A minibinder against a DUF2480 family protein

Our target is a DUF2480 family protein from the Bacteroidota/Chlorobiota group, possibly a single domain of it. The site is made mostly of loops, where hydrophobic and charged side chains sit close together.

The target sequence is: MIENKVAKSGLITLDLEMFRGKTPVHAFDLKDYLYMELILREKDFREALQNLDWEPYSDSVIAVYCSADAIIAHWAYMLVCSHAQAVGAKVLYGTPEQVKLIIMLQNVRAHDWSQYDGRKVLLKGCSHEELDPSVYATATQLLLPYADRLMYGEACSFVPVYRKPKEKKVRQDAQPAG

We start from this 76-residue minibinder: SNYDGLSDAELVEKAGEMFADMIEGEDYYSPETKKRILLKLLKKMVPNLSQATAERKAQEILDRFLVERARERAAQ

This is the structural model for those sequences.
């Protein structure tokens, strides 16, 4: 098998899709609990949450938001959190898509980017679902302290992004003439 | 909805009644938040009101509500 030139150069190819969360994200739309599509009434909402079967949310992530143009008091989100805790669910504010992005960015920030010290790194372009630009921006910010070179795209067709400046060498003949 | 055939003025008065019922027992809302709730209610019930008219009517309803609320508390 003939190795391509990129593989021989020690190029590390990263597909940022690897940072997608694996835990299910469940939508929790407060619209379903509104009075007149405008507000939550505390007693009604508290009772609804107490009567809700929380087991489907067990060990998952709940994306809590309101799709209606309503006034939601902060206590409502806090109350959802208190019920979610009892079944080991984590709550994040936002639509499911917003919450999936928050989790993905958390995974990016938790990754050990020092492993790419001195390496040539290619961040792959999206082939299916387009990733939010913040994923690429955040990964790039975290790579720049380490990477020798950074590129975007595919091994055969890429955009150069960064090349680390060379360090100056100490001249061997600079020793004191003593 | 059950509001067919009402004039804009009648719908505004109905909105005031519905507001009072809607927030019964929800005393933790500030006057500013109550006005925001009223404005959203007016926009839903009386969609032809201009923004300026809706703001003015919301304030009028709120002022009346707060006076009535104060009278109810004084009577306890």

All structures and changes in binding here are computed predictions, not measurements.

At the outset, M22 on the binder's first helix rests against target Y35, M36, L38 and I39. The loop that follows reaches target R41, E42 and W75, and the second helix lies along target E37 to I39 and D69 to I71. Each round is compared with the parent sequence, meaning the best design so far.

We begin with D4→E/I23→M/Y28→G/N48→S, which is predicted to be neutral, so the parent sequence stays. Binder positions 4 and 48 make no lasting contact, and either residue at 23 only grazes target I39. Glycine at loop position 28 gives up the tyrosine's contact with target W75, which suggests that the ring is dispensable.

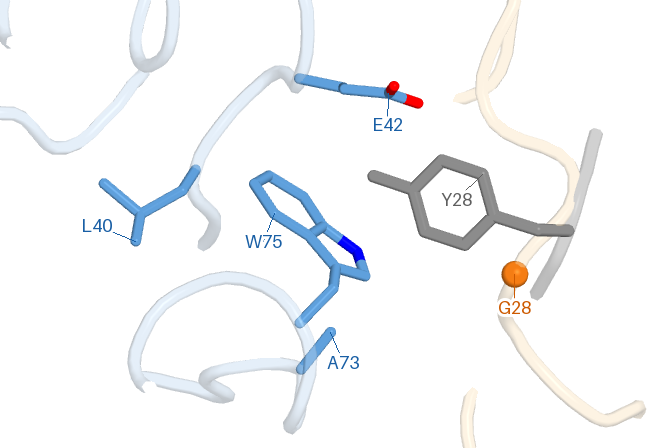
Y28→G is shown near target L40, E42, A73 and W75, with the old side chain gray, the new one orange and target residues blue. Throughout, dashed lines are the polar contacts of just the one model drawn; the description keeps to bonds found in a majority of the models.

Round two, D21→F/I37→V/K40→S/K44→E, is predicted to be strongly deleterious. In the parent sequence, D21 hydrogen-bonds to target Y35, I37 touches target I39 and I71, and K40 and K44 form salt bridges with target D69 and E37. The variant cannot be placed reliably. Removing both positive charges and putting an acid opposite E37 is a plausible cause, though no substitution is tested alone.

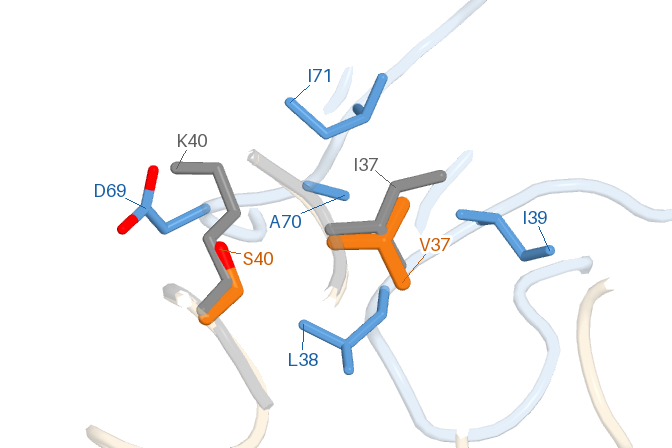
K40→S and I37→V are overlaid on the parent's pose beside target L38, I39, D69, A70 and I71.

With I23→V/Y28→F/K40→Y/L41→Y, the prediction is again strongly deleterious, and no dependable complex emerges. Tyrosine cannot replace the salt bridge from binder K40 to target D69, and rings at both 40 and 41 may crowd target L38, which the original side chains touch.

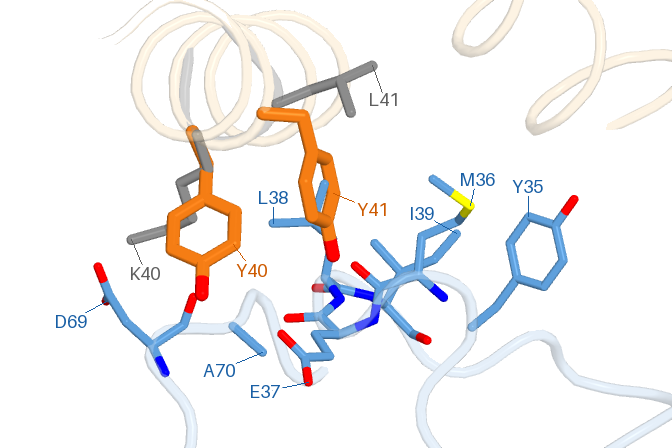
K40→Y and L41→Y are overlaid on the parent's pose near target E37, L38, D69 and A70.

Next, E26→K/L41→Q is predicted to be highly deleterious and leaves the binding mode uncertain. Binder E26, in the loop, lies against target R41 and hydrogen-bonds to the backbone of target E42, so a lysine there would probably face a like charge. Glutamine at 41, meanwhile, offers target L38 a polar neighbor in place of a hydrophobic one.

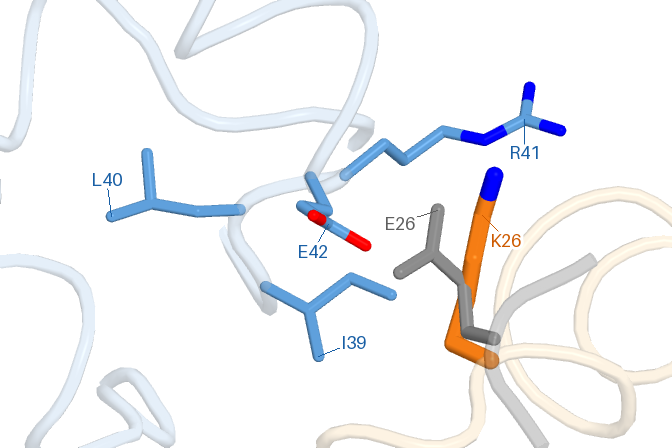
E26→K is overlaid on the parent's pose beside target I39, L40, R41 and E42.

Round five, D21→E/L39→V, is predicted to be beneficial, and both substitutions enter the parent sequence. The longer acid on the first helix trades a hydrogen bond to target Y35 for glancing contact with Y35 and R41, and binder M18 loosens from target M36. Binder position 39 has no stable contact either way. These contacts do not explain the gain.

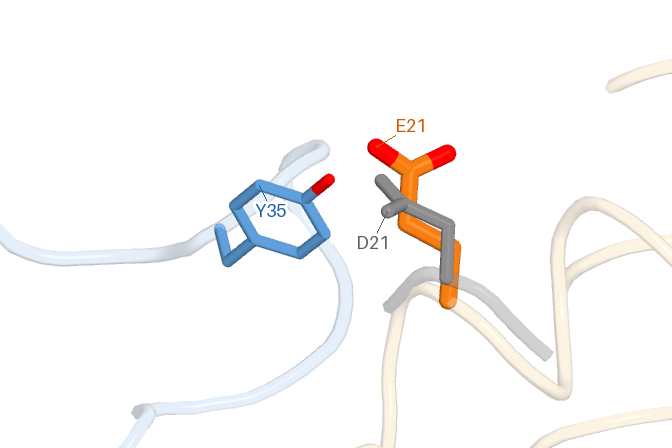
D21→E is shown beside target Y35.

For E21→R/Y29→H/R36→K/K44→H, the predicted effect is strongly deleterious. Histidine at 44, shorter than lysine and mostly uncharged, loses the salt bridge to target E37 and the contact with target L38. Binder position 36 now only brushes target I71, position 29 loses its faint contacts, and the new arginine at 21 sits near target R41, a like charge. The damage may well be shared.

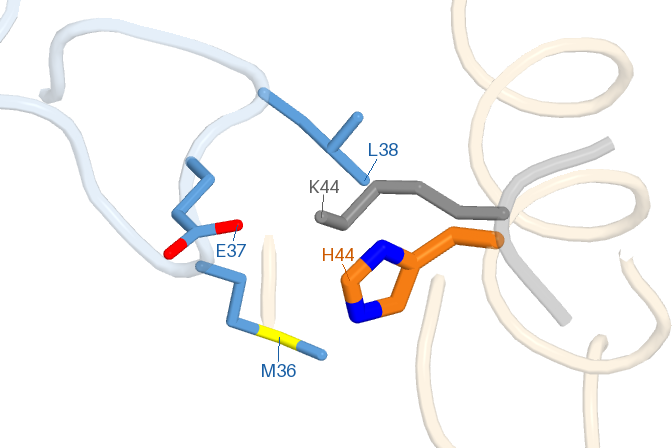
K44→H is shown with target M36, E37 and L38.

In round seven, M22→Y/Y28→F/R36→V/L41→Y is predicted to be severely deleterious, and its position on the target is unresolved. Phenylalanine lacks the hydroxyl of binder Y28, a residue that now hydrogen-bonds to target W75. Valine at 36 may fall short of target I71, and tyrosines at 22 and 41 may fit poorly around target L38.

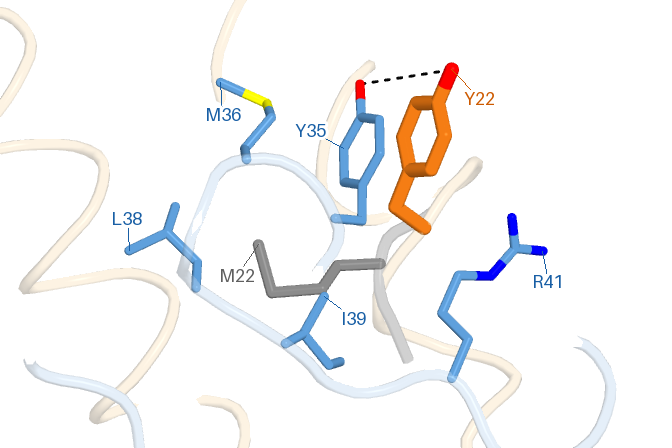
M22→Y is shown among target Y35, M36, L38, I39 and R41.

Then comes M22→W/Y28→Q/K40→R/L41→Y, also predicted to be strongly deleterious. Yet the contacts look reasonable: binder W22 hydrogen-bonds to target Y35, Q28 bonds to target L40 and W75, and R40 keeps the bridge to target D69. The clue may be target L38, which touches the new Y41 but loses binder positions 22, 40 and 44. Bulkier side chains seem to disrupt the fit around it.

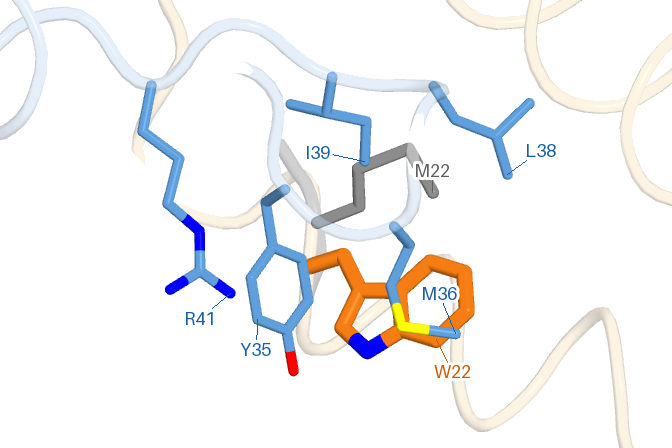
M22→W is shown among target Y35, M36, L38, I39 and R41.

Round nine, L6→F/I23→M/G25→N/Y28→A, is predicted to be beneficial, and all four are carried forward. Binder F6 makes no lasting contact, while M23 and N25 only skim the target. The small A28 sits against target E42 and W75. Its neighbor Y29 now settles onto target I39 and W75 and hydrogen-bonds to the backbone of target L40. Perhaps alanine makes room for Y29, outweighing the loss of binder K44's salt bridge. But the earlier set with glycine here was neutral, so small size alone is unlikely to be the explanation.

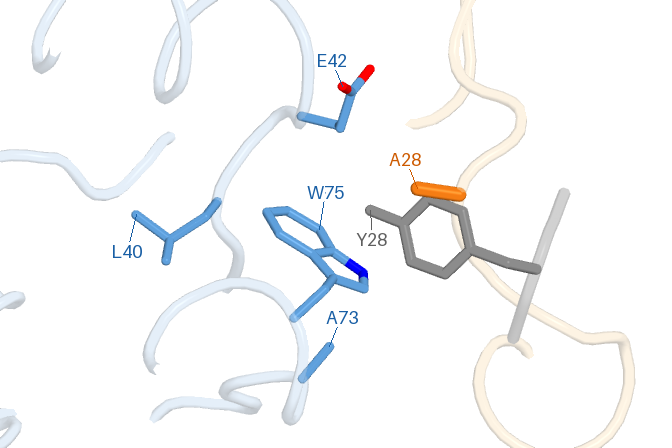
Y28→A is shown with target L40, E42, A73 and W75.

The pair M22→Q/L41→M is predicted to be highly deleterious, with no trustworthy placement. Both original binder residues touch target L38, and M22 also covers target Y35, M36 and I39. A polar amide probably suits that hydrophobic patch poorly, although the substitution at 41 may contribute.

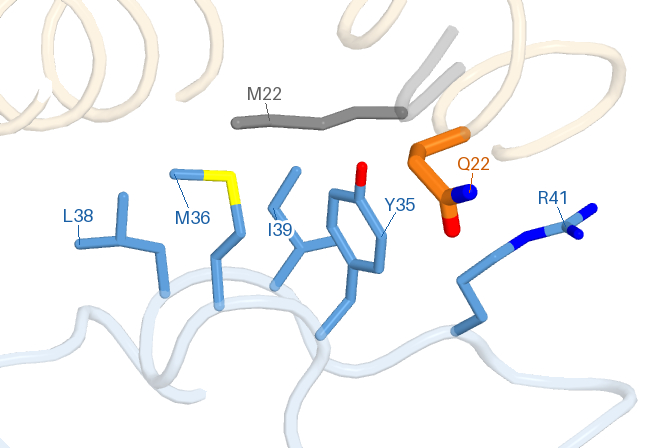
M22→Q is shown among target Y35, M36, L38, I39 and R41.

In round eleven, E24→A/E26→R/T33→Y/I37→Q is predicted to be strongly deleterious. The modelled complex is unreliable, so we reason from the parent sequence. The binder loses two acids near target R41 and gains a positive charge there. Its I37, which lies against target I39 and I71, turns polar, and position 33 adds bulk near I71.

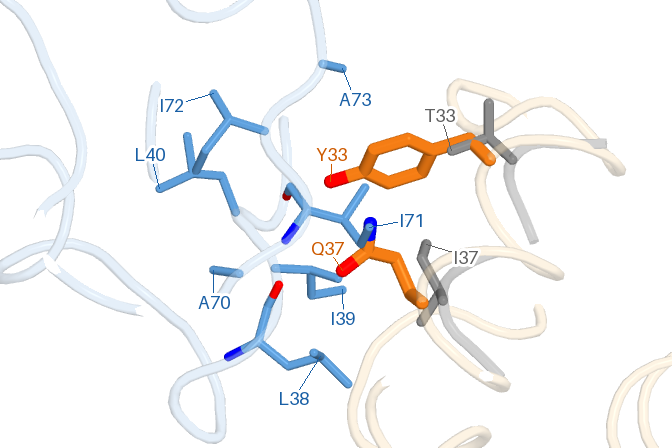
I37→Q and T33→Y are overlaid on the parent's pose near target L38, I39, A70 and I71.

Now D4→E returns alone and is predicted to be deleterious. Neither acid at this loop position holds onto the target. Elsewhere, binder M18 and K44 regain contacts with target M36 and E37, while binder M22, E26 and A28 lose contacts with target R41 or E42. Any effect seems indirect, and may depend on context, since this substitution was part of a neutral set earlier.

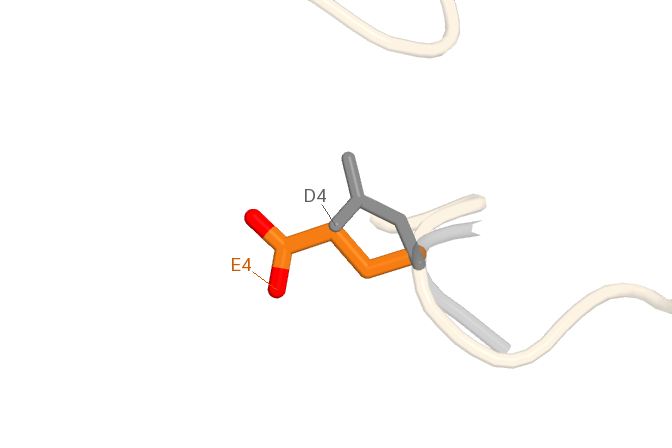
D4→E is shown with the old binder laid onto the new pose and no target residue near enough to draw.

Round thirteen, K57→L on the third helix, is likewise predicted to be deleterious. Neither side chain engages the target. Binder K44 recovers its salt bridge, but A28, Y29 and K40 lose packing against target E42, W75 and D69, respectively. How position 57 would cause this is unclear.

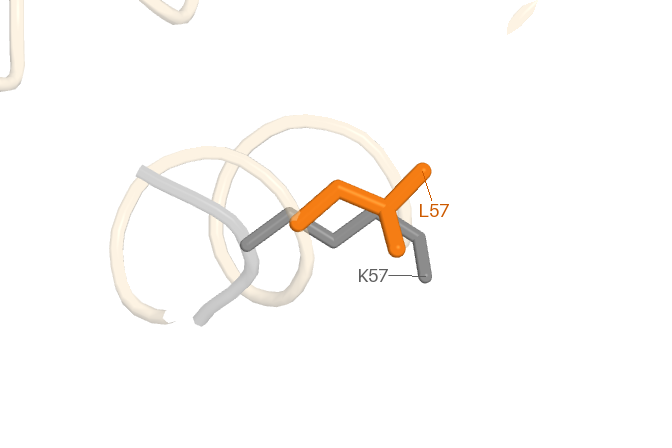
K57→L is shown with no target residue near enough to draw.

With M18→W/M23→V/I37→Y/L41→K, the prediction is severely deleterious, and no clear binding mode is found. Binder M18 and M23 touch the target only lightly, so suspicion falls on the second helix. There a large ring replaces I37 against target I39 and I71, and a charge replaces L41 against target L38.

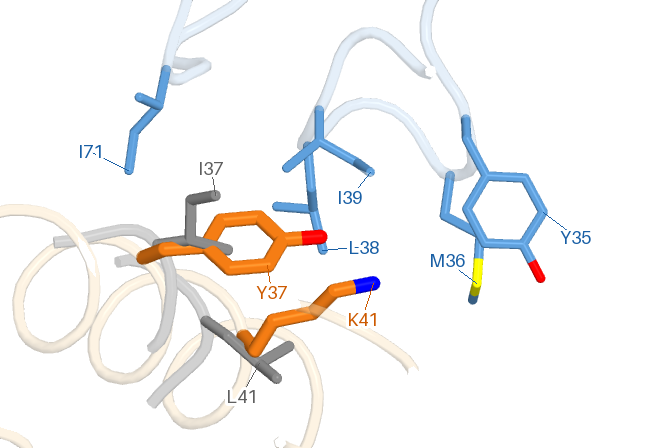
I37→Y and L41→K are shown with target Y35, M36, L38, I39 and I71.

Round fifteen, K34→M on the second helix, is predicted to be beneficial and is kept. Neither residue makes a stable contact with the target, so the interface offers no direct explanation. Methionine may help the binder's own helix, but that is conjecture.

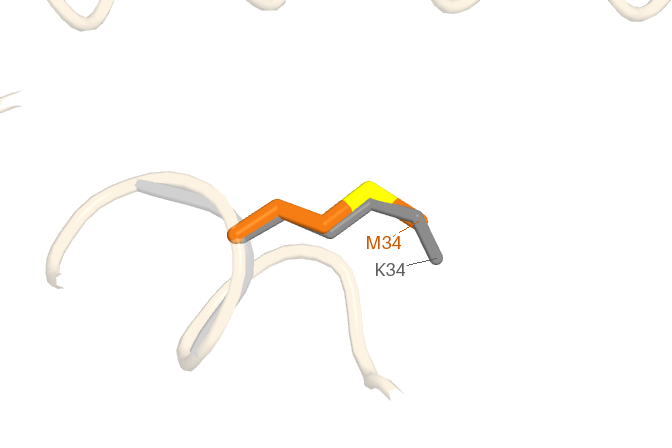
K34→M is shown with no target residue near enough to draw.

That gives us the best design, L6→F/D21→E/I23→M/G25→N/Y28→A/K34→M/L39→V. It is predicted to be far better than the start, and its interface is modelled with confidence.

Its sequence is: SNYDGFSDAELVEKAGEMFAEMMENEDAYSPETMKRILVKLLKKMVPNLSQATAERKAQEILDRFLVERARERAAQ

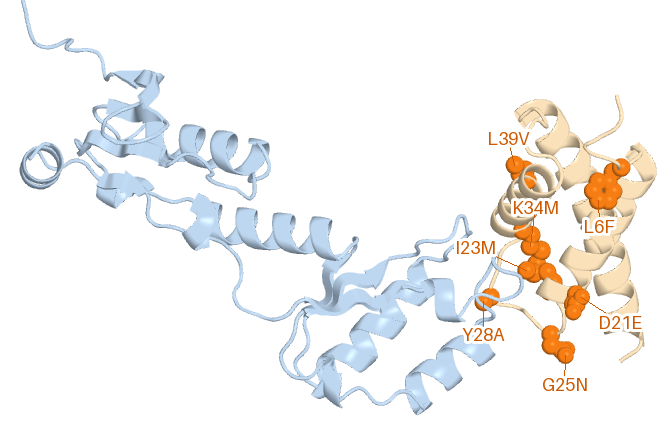
The whole final complex is shown with the target pale blue, the binder pale orange and side chains that differ from the start as orange spheres.

So what does this target want? The predictions favor moderately sized hydrophobic side chains at binder M22, I37 and L41, gathered around target L38 and I39. They favor lysine at binder 40, paired with target D69, and at 44, which ends up against target L38 and the backbone of D69. They also favor glutamate at binder 21, by target Y35, and at 24 and 26, by target R41. In the binder's loop, the preferred pairing is a small A28 and an aromatic Y29, both against target W75.

The predictions disfavor bulky aromatic or polar replacements in the hydrophobic cluster, positive charges near target R41, and removal of the interface lysines. These lessons come from substitutions made in groups, so each position's share remains an inference.